Biochemist: The target is a KANL3/Tex30 alpha/beta hydrolase-like domain-containing protein from Acidimicrobium: MCIGYPLHPPKKPDQLRIAHLPQLNTQSLFISGTRDEFGTPAELGDALALLPAPPLVHLIDGGRHELQGHDELVATLIRQWLQTL

The starting minibinder is: SVRARLDRVLISIMRRARRLRGRREPAPVLARVRLGDHSIELRVSHDGEDGALWIEMPVGSAPAPSLRAVLAILSSPEFERQFDRNLERVLRQ

Computed backbone of the complex, before any changes:
């Protein structure tokens, strides 16, 4: 699973870090904030379509890249995801 | 409870890994552990320059582990030794 996937550097949306995504053959969870400067929800959605197996995606409203202040929610989401494996 | 203990362990991991923000080594692997017949490799990494936190848990074909088993591995001496050793290594760079 990935917390705060850095899809591109801030202010450089054409420098996508997607080359490895078609090779992620495992079940996956992505947790990202809706205010993440490293990738918008739409950009993230487009990139995650490259995954061979569809991921579970959770967007935290108002969350930024580090998801500061959201640690308990993130831990809960990870635990719930582990129970689905 | 196992759920509460697991949440505290995960929060501790996330907080400690955030210390790697801005470090030169991108996406360091902090620990790799195996869990019985289940082939889970827990990679705890941080994309150094960008400050991202990665926790990668690739899953094999074995049945999913119990929460108690996951808690045991993430609180084990082997996990803590690997995590601390690699964290200190990257922080020294």
């Amino acid at each position: 699973m990935c917390i705060g996937y850095p899809l591109h550097p801030p202010k450089k949306p054409d420098q996508l870090r997607i080359a490895h995504l078609p090779q992620l053959n495992t079940q996956s969870l992505f947790i990202s904030g809706t205010r993440d400067e490293f990738g918008t929800p739409a950009e993230l959605g487009d990139a995650l379509a490259l995954l061979p197996a569809p991921p579970l995606v959770h967007l935290i409203d108002g969350g930024r890249h580090e998801l500061q202040g959201h640690d308990e929610l993130v831990a809960t989401l990870i635990r719930q995801w582990l129970q689905t494996l | 409870s196992v759920r509460a203990r697991l949440d505290r362990v995960l929060i501790s991991i996330m907080r400690r890994a955030r210390r790697l923000r801005g470090r030169r080594e991108p996406a360091p692997v902090l620990a790799r552990v195996r869990l019985g017949d289940h082939s889970i490799e827990l990679r705890v990494s941080h994309d150094g320059e960008d400050g991202a936190l990665w926790i990668e848990m690739p899953v094999g074909s074995a049945p999913a582990p119990s929460l108690r088993a996951v808690l045991a591995i993430l609180s084990s001496p082997e996990f803590e030794r690997q995590f601390d050793r690699n964290l200190e290594r990257v922080l020294r760079q």

Where do they meet?

Structural biologist: The binder's first helix lies along the target's helix from Asp71 to Arg79. A binder strand and its preceding loop follow the target's Met1 to Pro6. All structures and outcomes here come from computation, not measurement.

Biochemist: Call the best design so far the baseline. How do the binder replacements Leu10Val and Arg18Ile change binding?

Structural biologist: They are predicted to erode it. Leu10 rests against the target's Ala75 and Ile78, while Arg18 forms a salt bridge with target Asp71 and hydrogen-bonds to the target's Glu66 backbone. This candidate cannot be placed reliably. Valine's shorter reach and isoleucine's lack of charge could both contribute.

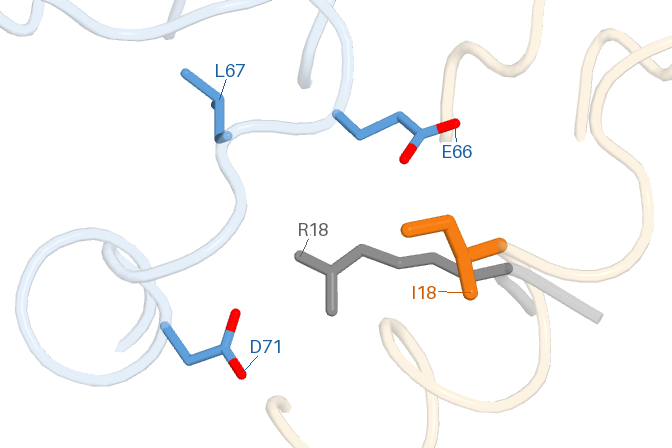
Arg18Ile, with the old side chain gray, the new one orange, and target Glu66, Leu67 and Asp71 blue. Each close-up shows one of several predicted models, with close polar atoms joined by dashes; only those that persist from model to model count as bonds in the text.

Biochemist: What is expected from Arg23Leu with Pro63Thr?

Structural biologist: Binding likely improves, and both enter the baseline. Neither loop position touches the target consistently, before or after, so the contacts don't explain the gain.

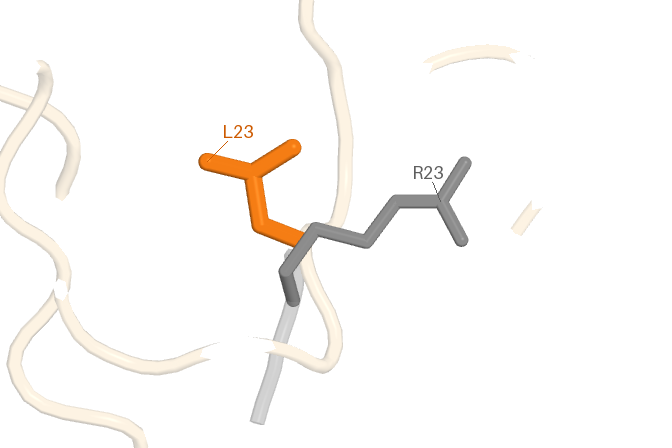
Arg23Leu, with no target residue near enough to show.

Biochemist: How would you classify Leu6Phe with Asp50Glu?

Structural biologist: Neutral for predicted affinity, so neither is kept. In the first helix, Phe6 extends leucine's contact with target Arg79 to Ile78 and Leu82. Loop residue 50 trades the target's Pro9 for Phe38. However, binder Asp7 and Leu67 lose their respective packing against target Arg79 and Gln83, perhaps offsetting the added surface.

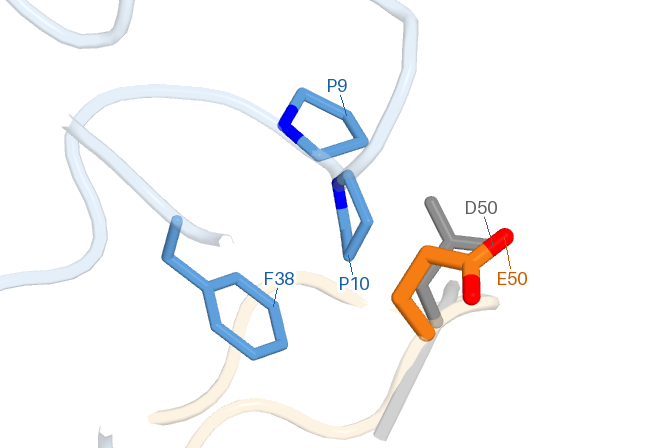
Asp50Glu beside target Pro9, Pro10 and Phe38.

Biochemist: Would a candidate with Arg18Gln and Trp54Glu outcompete the baseline?

Structural biologist: No, it is expected to lose badly, and it has no dependable pose. Glutamine lacks the charge Arg18 offers target Asp71. On the binder's strand, Trp54 covers the target's Cys2, Tyr5 and Pro6, a surface that probably suits a broad aromatic ring better than a carboxylate.

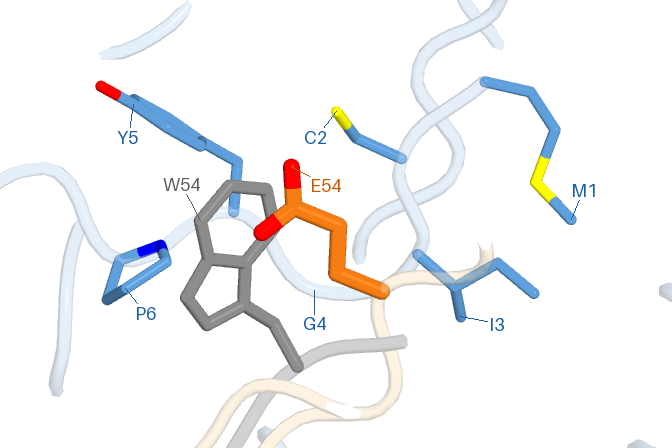
Trp54Glu laid onto the baseline's pose, beside target Met1 through Pro6.

Biochemist: How do Arg15Glu and Arg18Phe rate for affinity?

Structural biologist: Negative, most likely. Both helix arginines pair with the target's Asp71 in the baseline. Glu15 instead puts a negative charge beside that acid, and Phe18 leans on target Ile3. The new hydrophobic contact apparently cannot make up for the lost attraction and added repulsion.

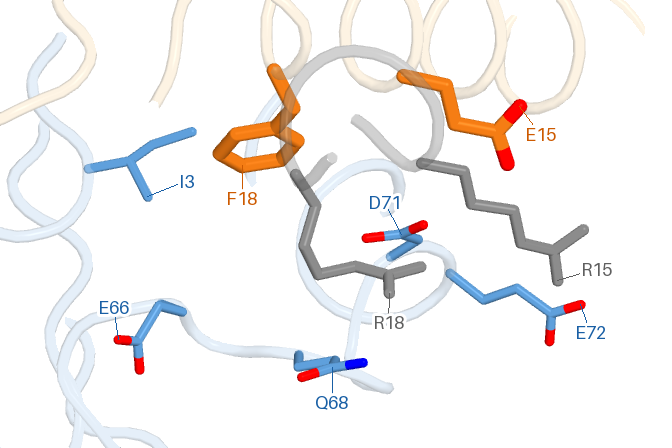
Arg15Glu and Arg18Phe near target Ile3, Glu66 and Asp71.

Biochemist: What is the net effect of Arg3Glu, Arg18Pro and Asp50Leu?

Structural biologist: A net loss in modelled binding. In the first helix, Glu3 still touches target Arg79, without arginine's like charge. Pro18 gives up the bridge to target Asp71 and may distort that helix. Leu50 moves from the target's Pro9 to His65 and Glu66, and the binder shifts, its Ala52 leaving target Pro6. No single replacement can be blamed.

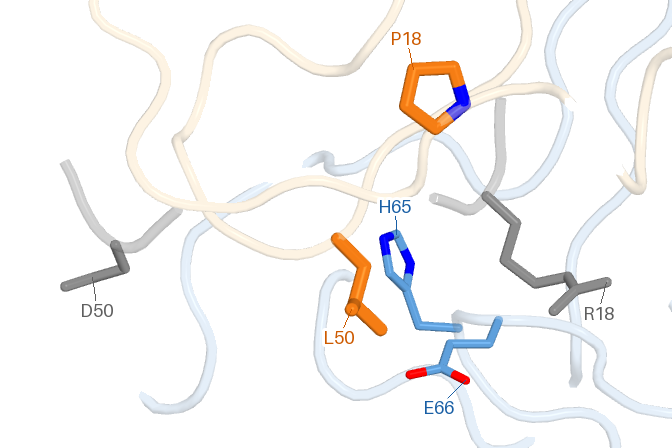
Asp50Leu and Arg18Pro near target His65 and Glu66, with the old binder laid onto the new pose.

Biochemist: What do Asp7Glu and Leu10Gln do to binding?

Structural biologist: They erode it severely in the prediction, leaving no credible placement. Asp7, in the first helix, forms a salt bridge with target Arg79; glutamate keeps the charge but changes the reach. Gln10 would bring a polar amide to the target's Ala75 and Ile78, probably a poor substitute for leucine.

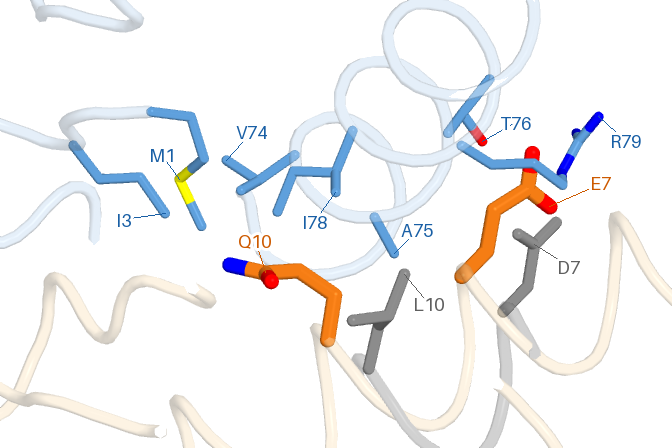
Asp7Glu and Leu10Gln laid onto the baseline's pose, near target Ala75, Ile78 and Arg79.

Biochemist: How should Arg3Trp with Leu53Glu compare with the baseline?

Structural biologist: Binding is likely much impaired. Arg3 lies against target Arg79, and the backbone of loop residue Leu53 hydrogen-bonds to target His65. A bulky ring at the first site or an acid at the second might interfere, but the candidate's pose is too uncertain to say.

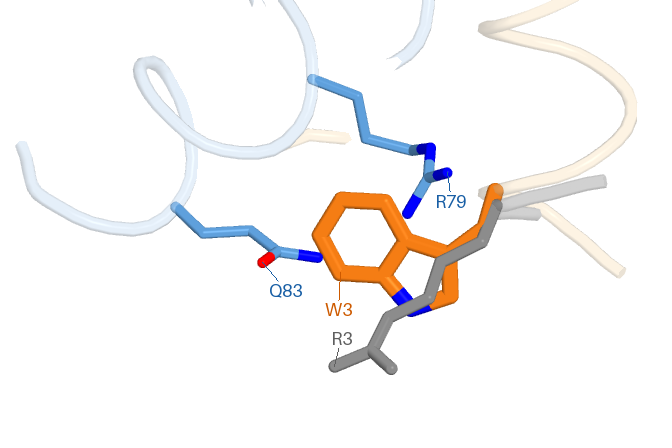
Arg3Trp near target Arg79 and Gln83.

Biochemist: Is Asp7Pro with Leu53Tyr enhancing, neutral or detrimental?

Structural biologist: Strongly detrimental, as modelled. Pro7 touches the target's Ala75, Ile78, Arg79 and Leu82 but cannot form aspartate's salt bridge. Tyr53 loses the bond to target His65 and only grazes Met1, Cys2 and Ile3. The binder repositions, taking its Arg3 and Leu6 off target Arg79. Lost polar bonds and a strained helix are plausible causes.

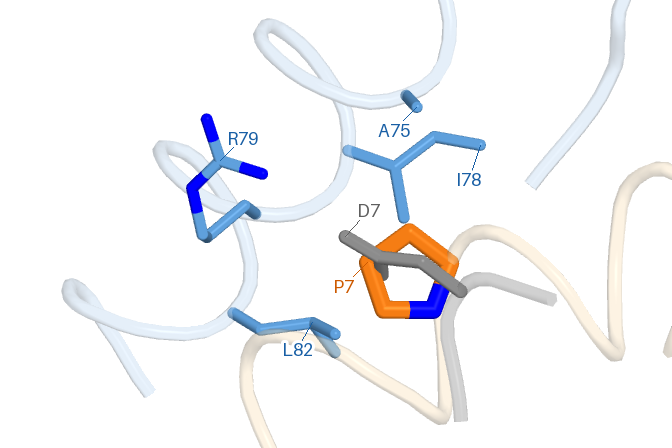
Asp7Pro near target Ala75, Ile78, Arg79 and Leu82, with the old binder laid onto the new pose.

Biochemist: Would Arg3Glu with Met14Leu beat the baseline for the target?

Structural biologist: Yes, it is predicted to, and both are carried forward. Glu3 stays against target Arg79, presumably relieving repulsion between two arginines. Along the same helix, Leu14 keeps methionine's contacts with target Asp71 and Val74 but drops Ile3. Either could supply the gain; Glu3 also appears in an earlier losing combination.

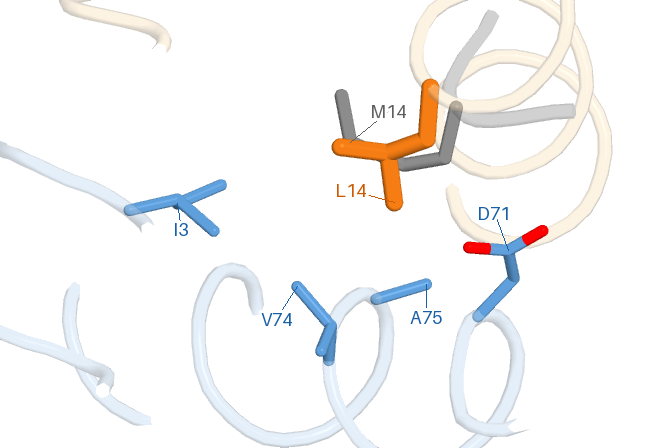
Met14Leu beside target Ile3, Asp71, Val74 and Ala75.

Biochemist: Is Trp54Phe with Glu56Arg positive, negative or null?

Structural biologist: Most likely negative for affinity. Tryptophan spans the target's Gly4, Tyr5 and Pro6 in this baseline, whereas Phe54 reaches only Cys2. Its strand neighbour Arg56 loses glutamate's contact with target Cys2. The pose changes, breaking the salt bridge from binder Arg21 to target Glu66. An aromatic ring alone may not suffice, though Arg56 could be responsible.

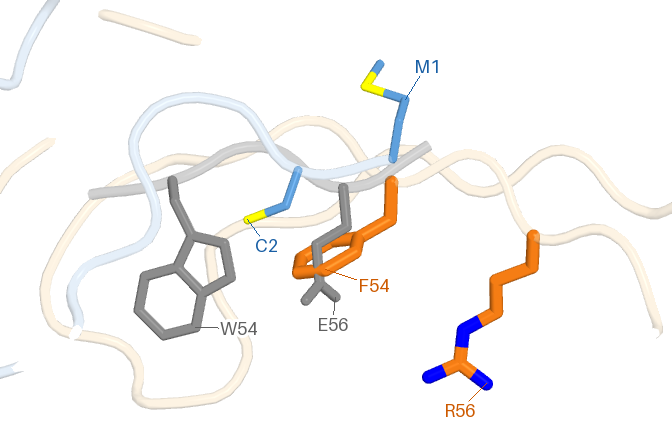
Trp54Phe and Glu56Arg near target Met1 and Cys2, with the old binder laid onto the new pose.

Biochemist: What do Asp47Leu, Asp50Arg and Met57Asp add up to?

Structural biologist: A predicted net loss in binding. Loop residue 47 exchanges its salt bridge with target Arg17 for contact with Pro6. Residue 50 leaves the target's Pro10 and Phe38 for a backbone bond to His65. On the strand, Met57 nestles against target Met1 and pairs with its backbone; Asp57 does neither. The binder sits differently, possibly because that strand end is released.

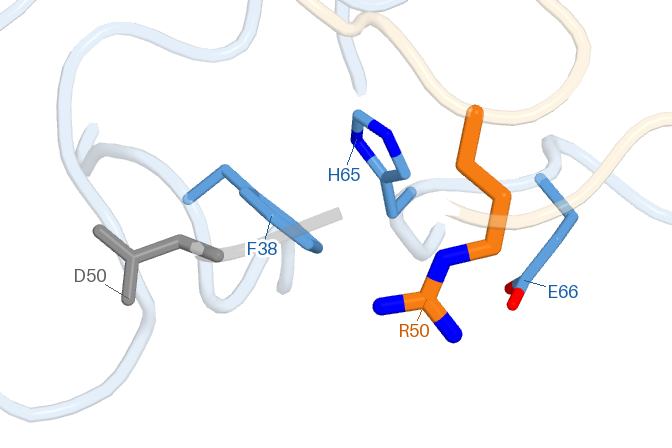
Asp50Arg near target Phe38, His65 and Glu66, with the old binder laid onto the new pose.

Biochemist: How does binding respond to Leu14Gly and Met57Ile?

Structural biologist: It is expected to fall sharply, and no convincing complex emerges. Glycine removes the side chain facing target Asp71 and Val74 and tends to loosen helices. Isoleucine stays hydrophobic, but its branching may fit less well against target Met1.

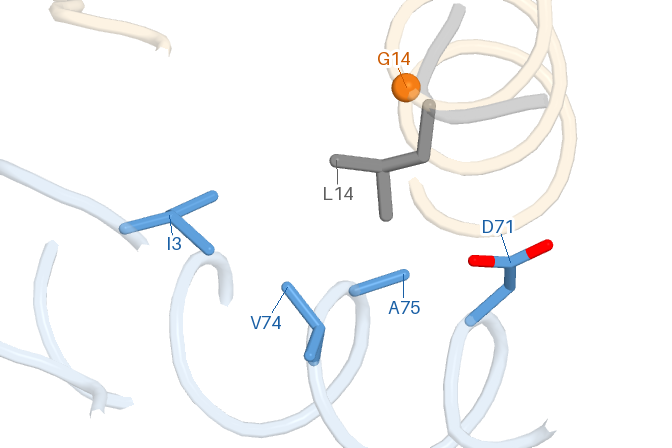
Leu14Gly beside target Ile3, Asp71, Val74 and Ala75.

Biochemist: What is the expectation for Leu14Ala with Asp47Asn?

Structural biologist: Likely far weaker binding, with the placement unresolved. Alanine favors helices but offers little surface to target Asp71 and Val74, so this and the glycine candidate suggest that position 14 needs bulk. Asn47 also removes the charge paired with target Arg17, which clouds that inference.

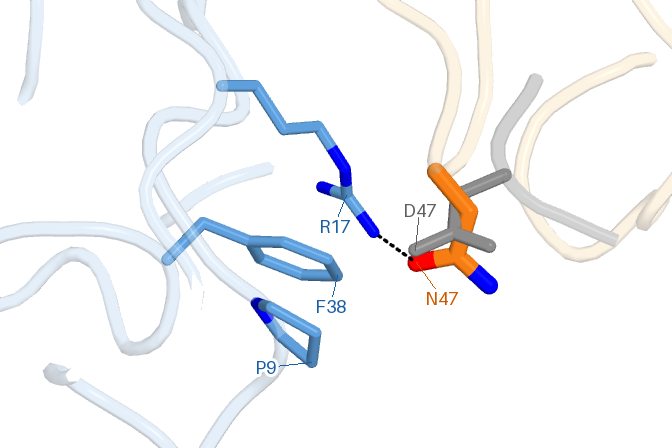
Asp47Asn near target Pro9, Arg17 and Phe38.

Biochemist: Which class does Leu53Pro with Pro65Ile fall into?

Structural biologist: Enhancing, by prediction, and it becomes the baseline. Pro53 retains the backbone bond to target His65 and may stiffen its loop. In another loop, binder Ile65 adds target Leu82 to proline's contact with Leu85. Binder Val59 also gains target Leu82, and binder Ala52 gains target His65, though binder Asp50 leaves target Pro10 and Phe38. Fuller hydrophobic coverage may help.

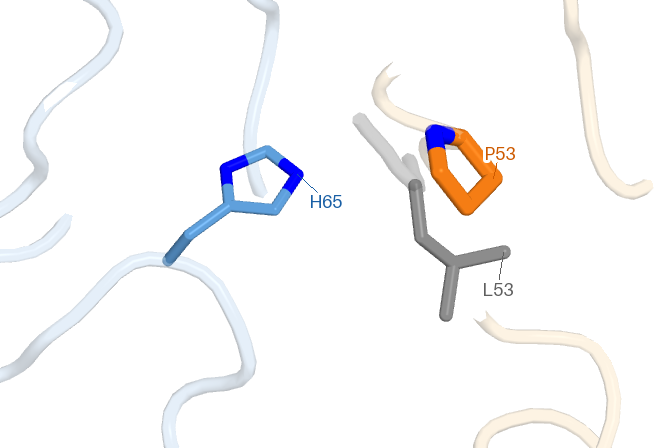
Leu53Pro beside target His65.

Biochemist: Would Glu25Arg, Asp47Pro and Glu80Gln together outcompete that baseline?

Structural biologist: Yes, the prediction is that they would, and all three are kept. Pro47 replaces the salt bridge to target Arg17 with packing against Arg17 and Pro6, so an acid there appears dispensable. Binder positions 25, in a loop, and 80, in the third helix, make no lasting target contact in either form, though they may contribute indirectly.

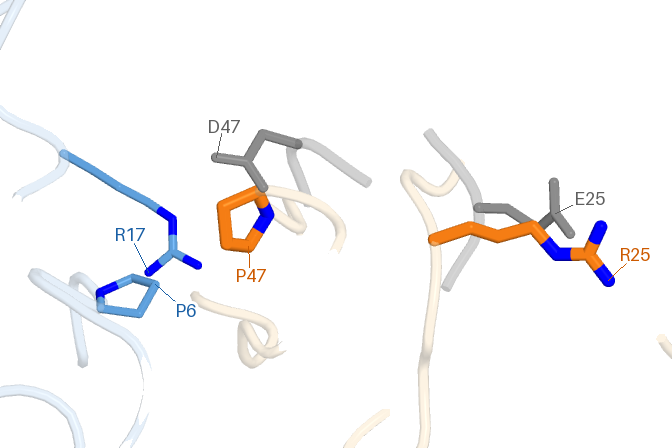
Asp47Pro and Glu25Arg, with target Pro6 and Arg17.

Biochemist: How would you rate Leu6Asn, Asp7Glu and Met57Gln?

Structural biologist: Strongly negative for predicted affinity, with no trustworthy pose. Leu6 and Asp7 both engage target Arg79, and Met57 lies against target Met1. Two hydrophobic side chains become amides while the acid lengthens, plausibly disturbing helix and strand contacts together.

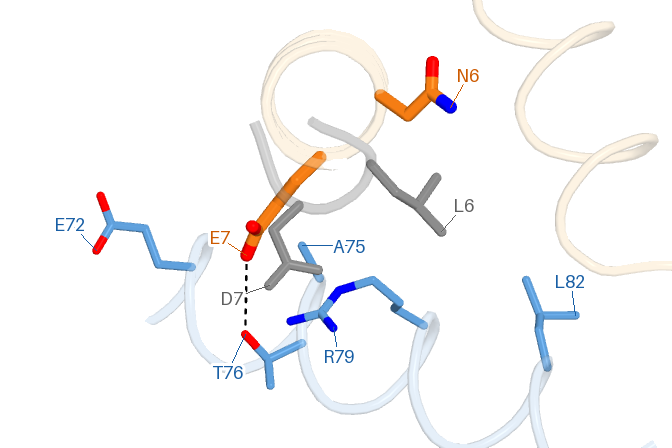
Asp7Glu and Leu6Asn near target Ala75, Arg79 and Leu82.

Biochemist: Which design comes out best overall?

Structural biologist: The one carrying Arg3Glu, Met14Leu, Arg23Leu, Glu25Arg, Asp47Pro, Leu53Pro, Pro63Thr, Pro65Ile and Glu80Gln. Its interface is confidently modelled, and it is predicted to bind far better than the start.

Its sequence is: SVEARLDRVLISILRRARRLRGLRRPAPVLARVRLGDHSIELRVSHPGEDGAPWIEMPVGSATAISLRAVLAILSSPEFQRQFDRNLERVLRQ

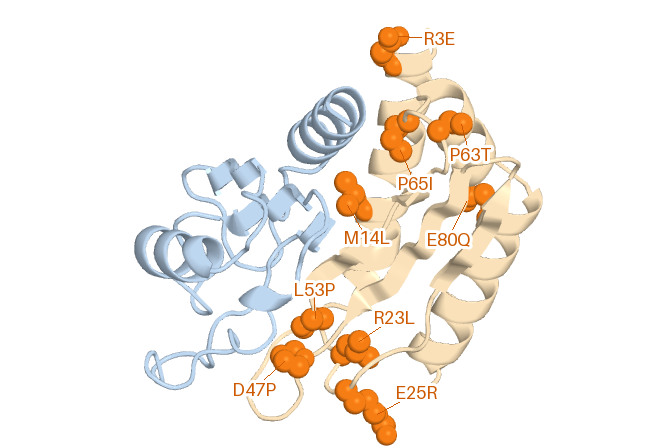
The final complex, with the target pale blue, the binder pale orange and side chains that differ from the start as orange spheres.

Biochemist: What does this target want from a binder?

Structural biologist: The replacements all come in groups, so individual preferences are inferred. On the binder's first helix, the predictions favor hydrophobic Leu10, Ile11 and Leu14 over the target's Val74, Ala75 and Ile78. Complementary charges flank them: Arg15 and Arg18 for target Asp71, and Asp7, with Glu3 nearby, for target Arg79.

Along the binder's strand, they favor broad Trp54, plus Ile55 and Met57 pairing with the backbone of target Ile3 and Met1. In its loops, they favor prolines at 47 and 53, and Ile65 against the target's Leu82 and Leu85.

They argue against prolines in the first helix, losing Arg18, replacing Asp7, shrinking residues 10 or 14, and putting acids or amides at binder positions 10, 54 or 57.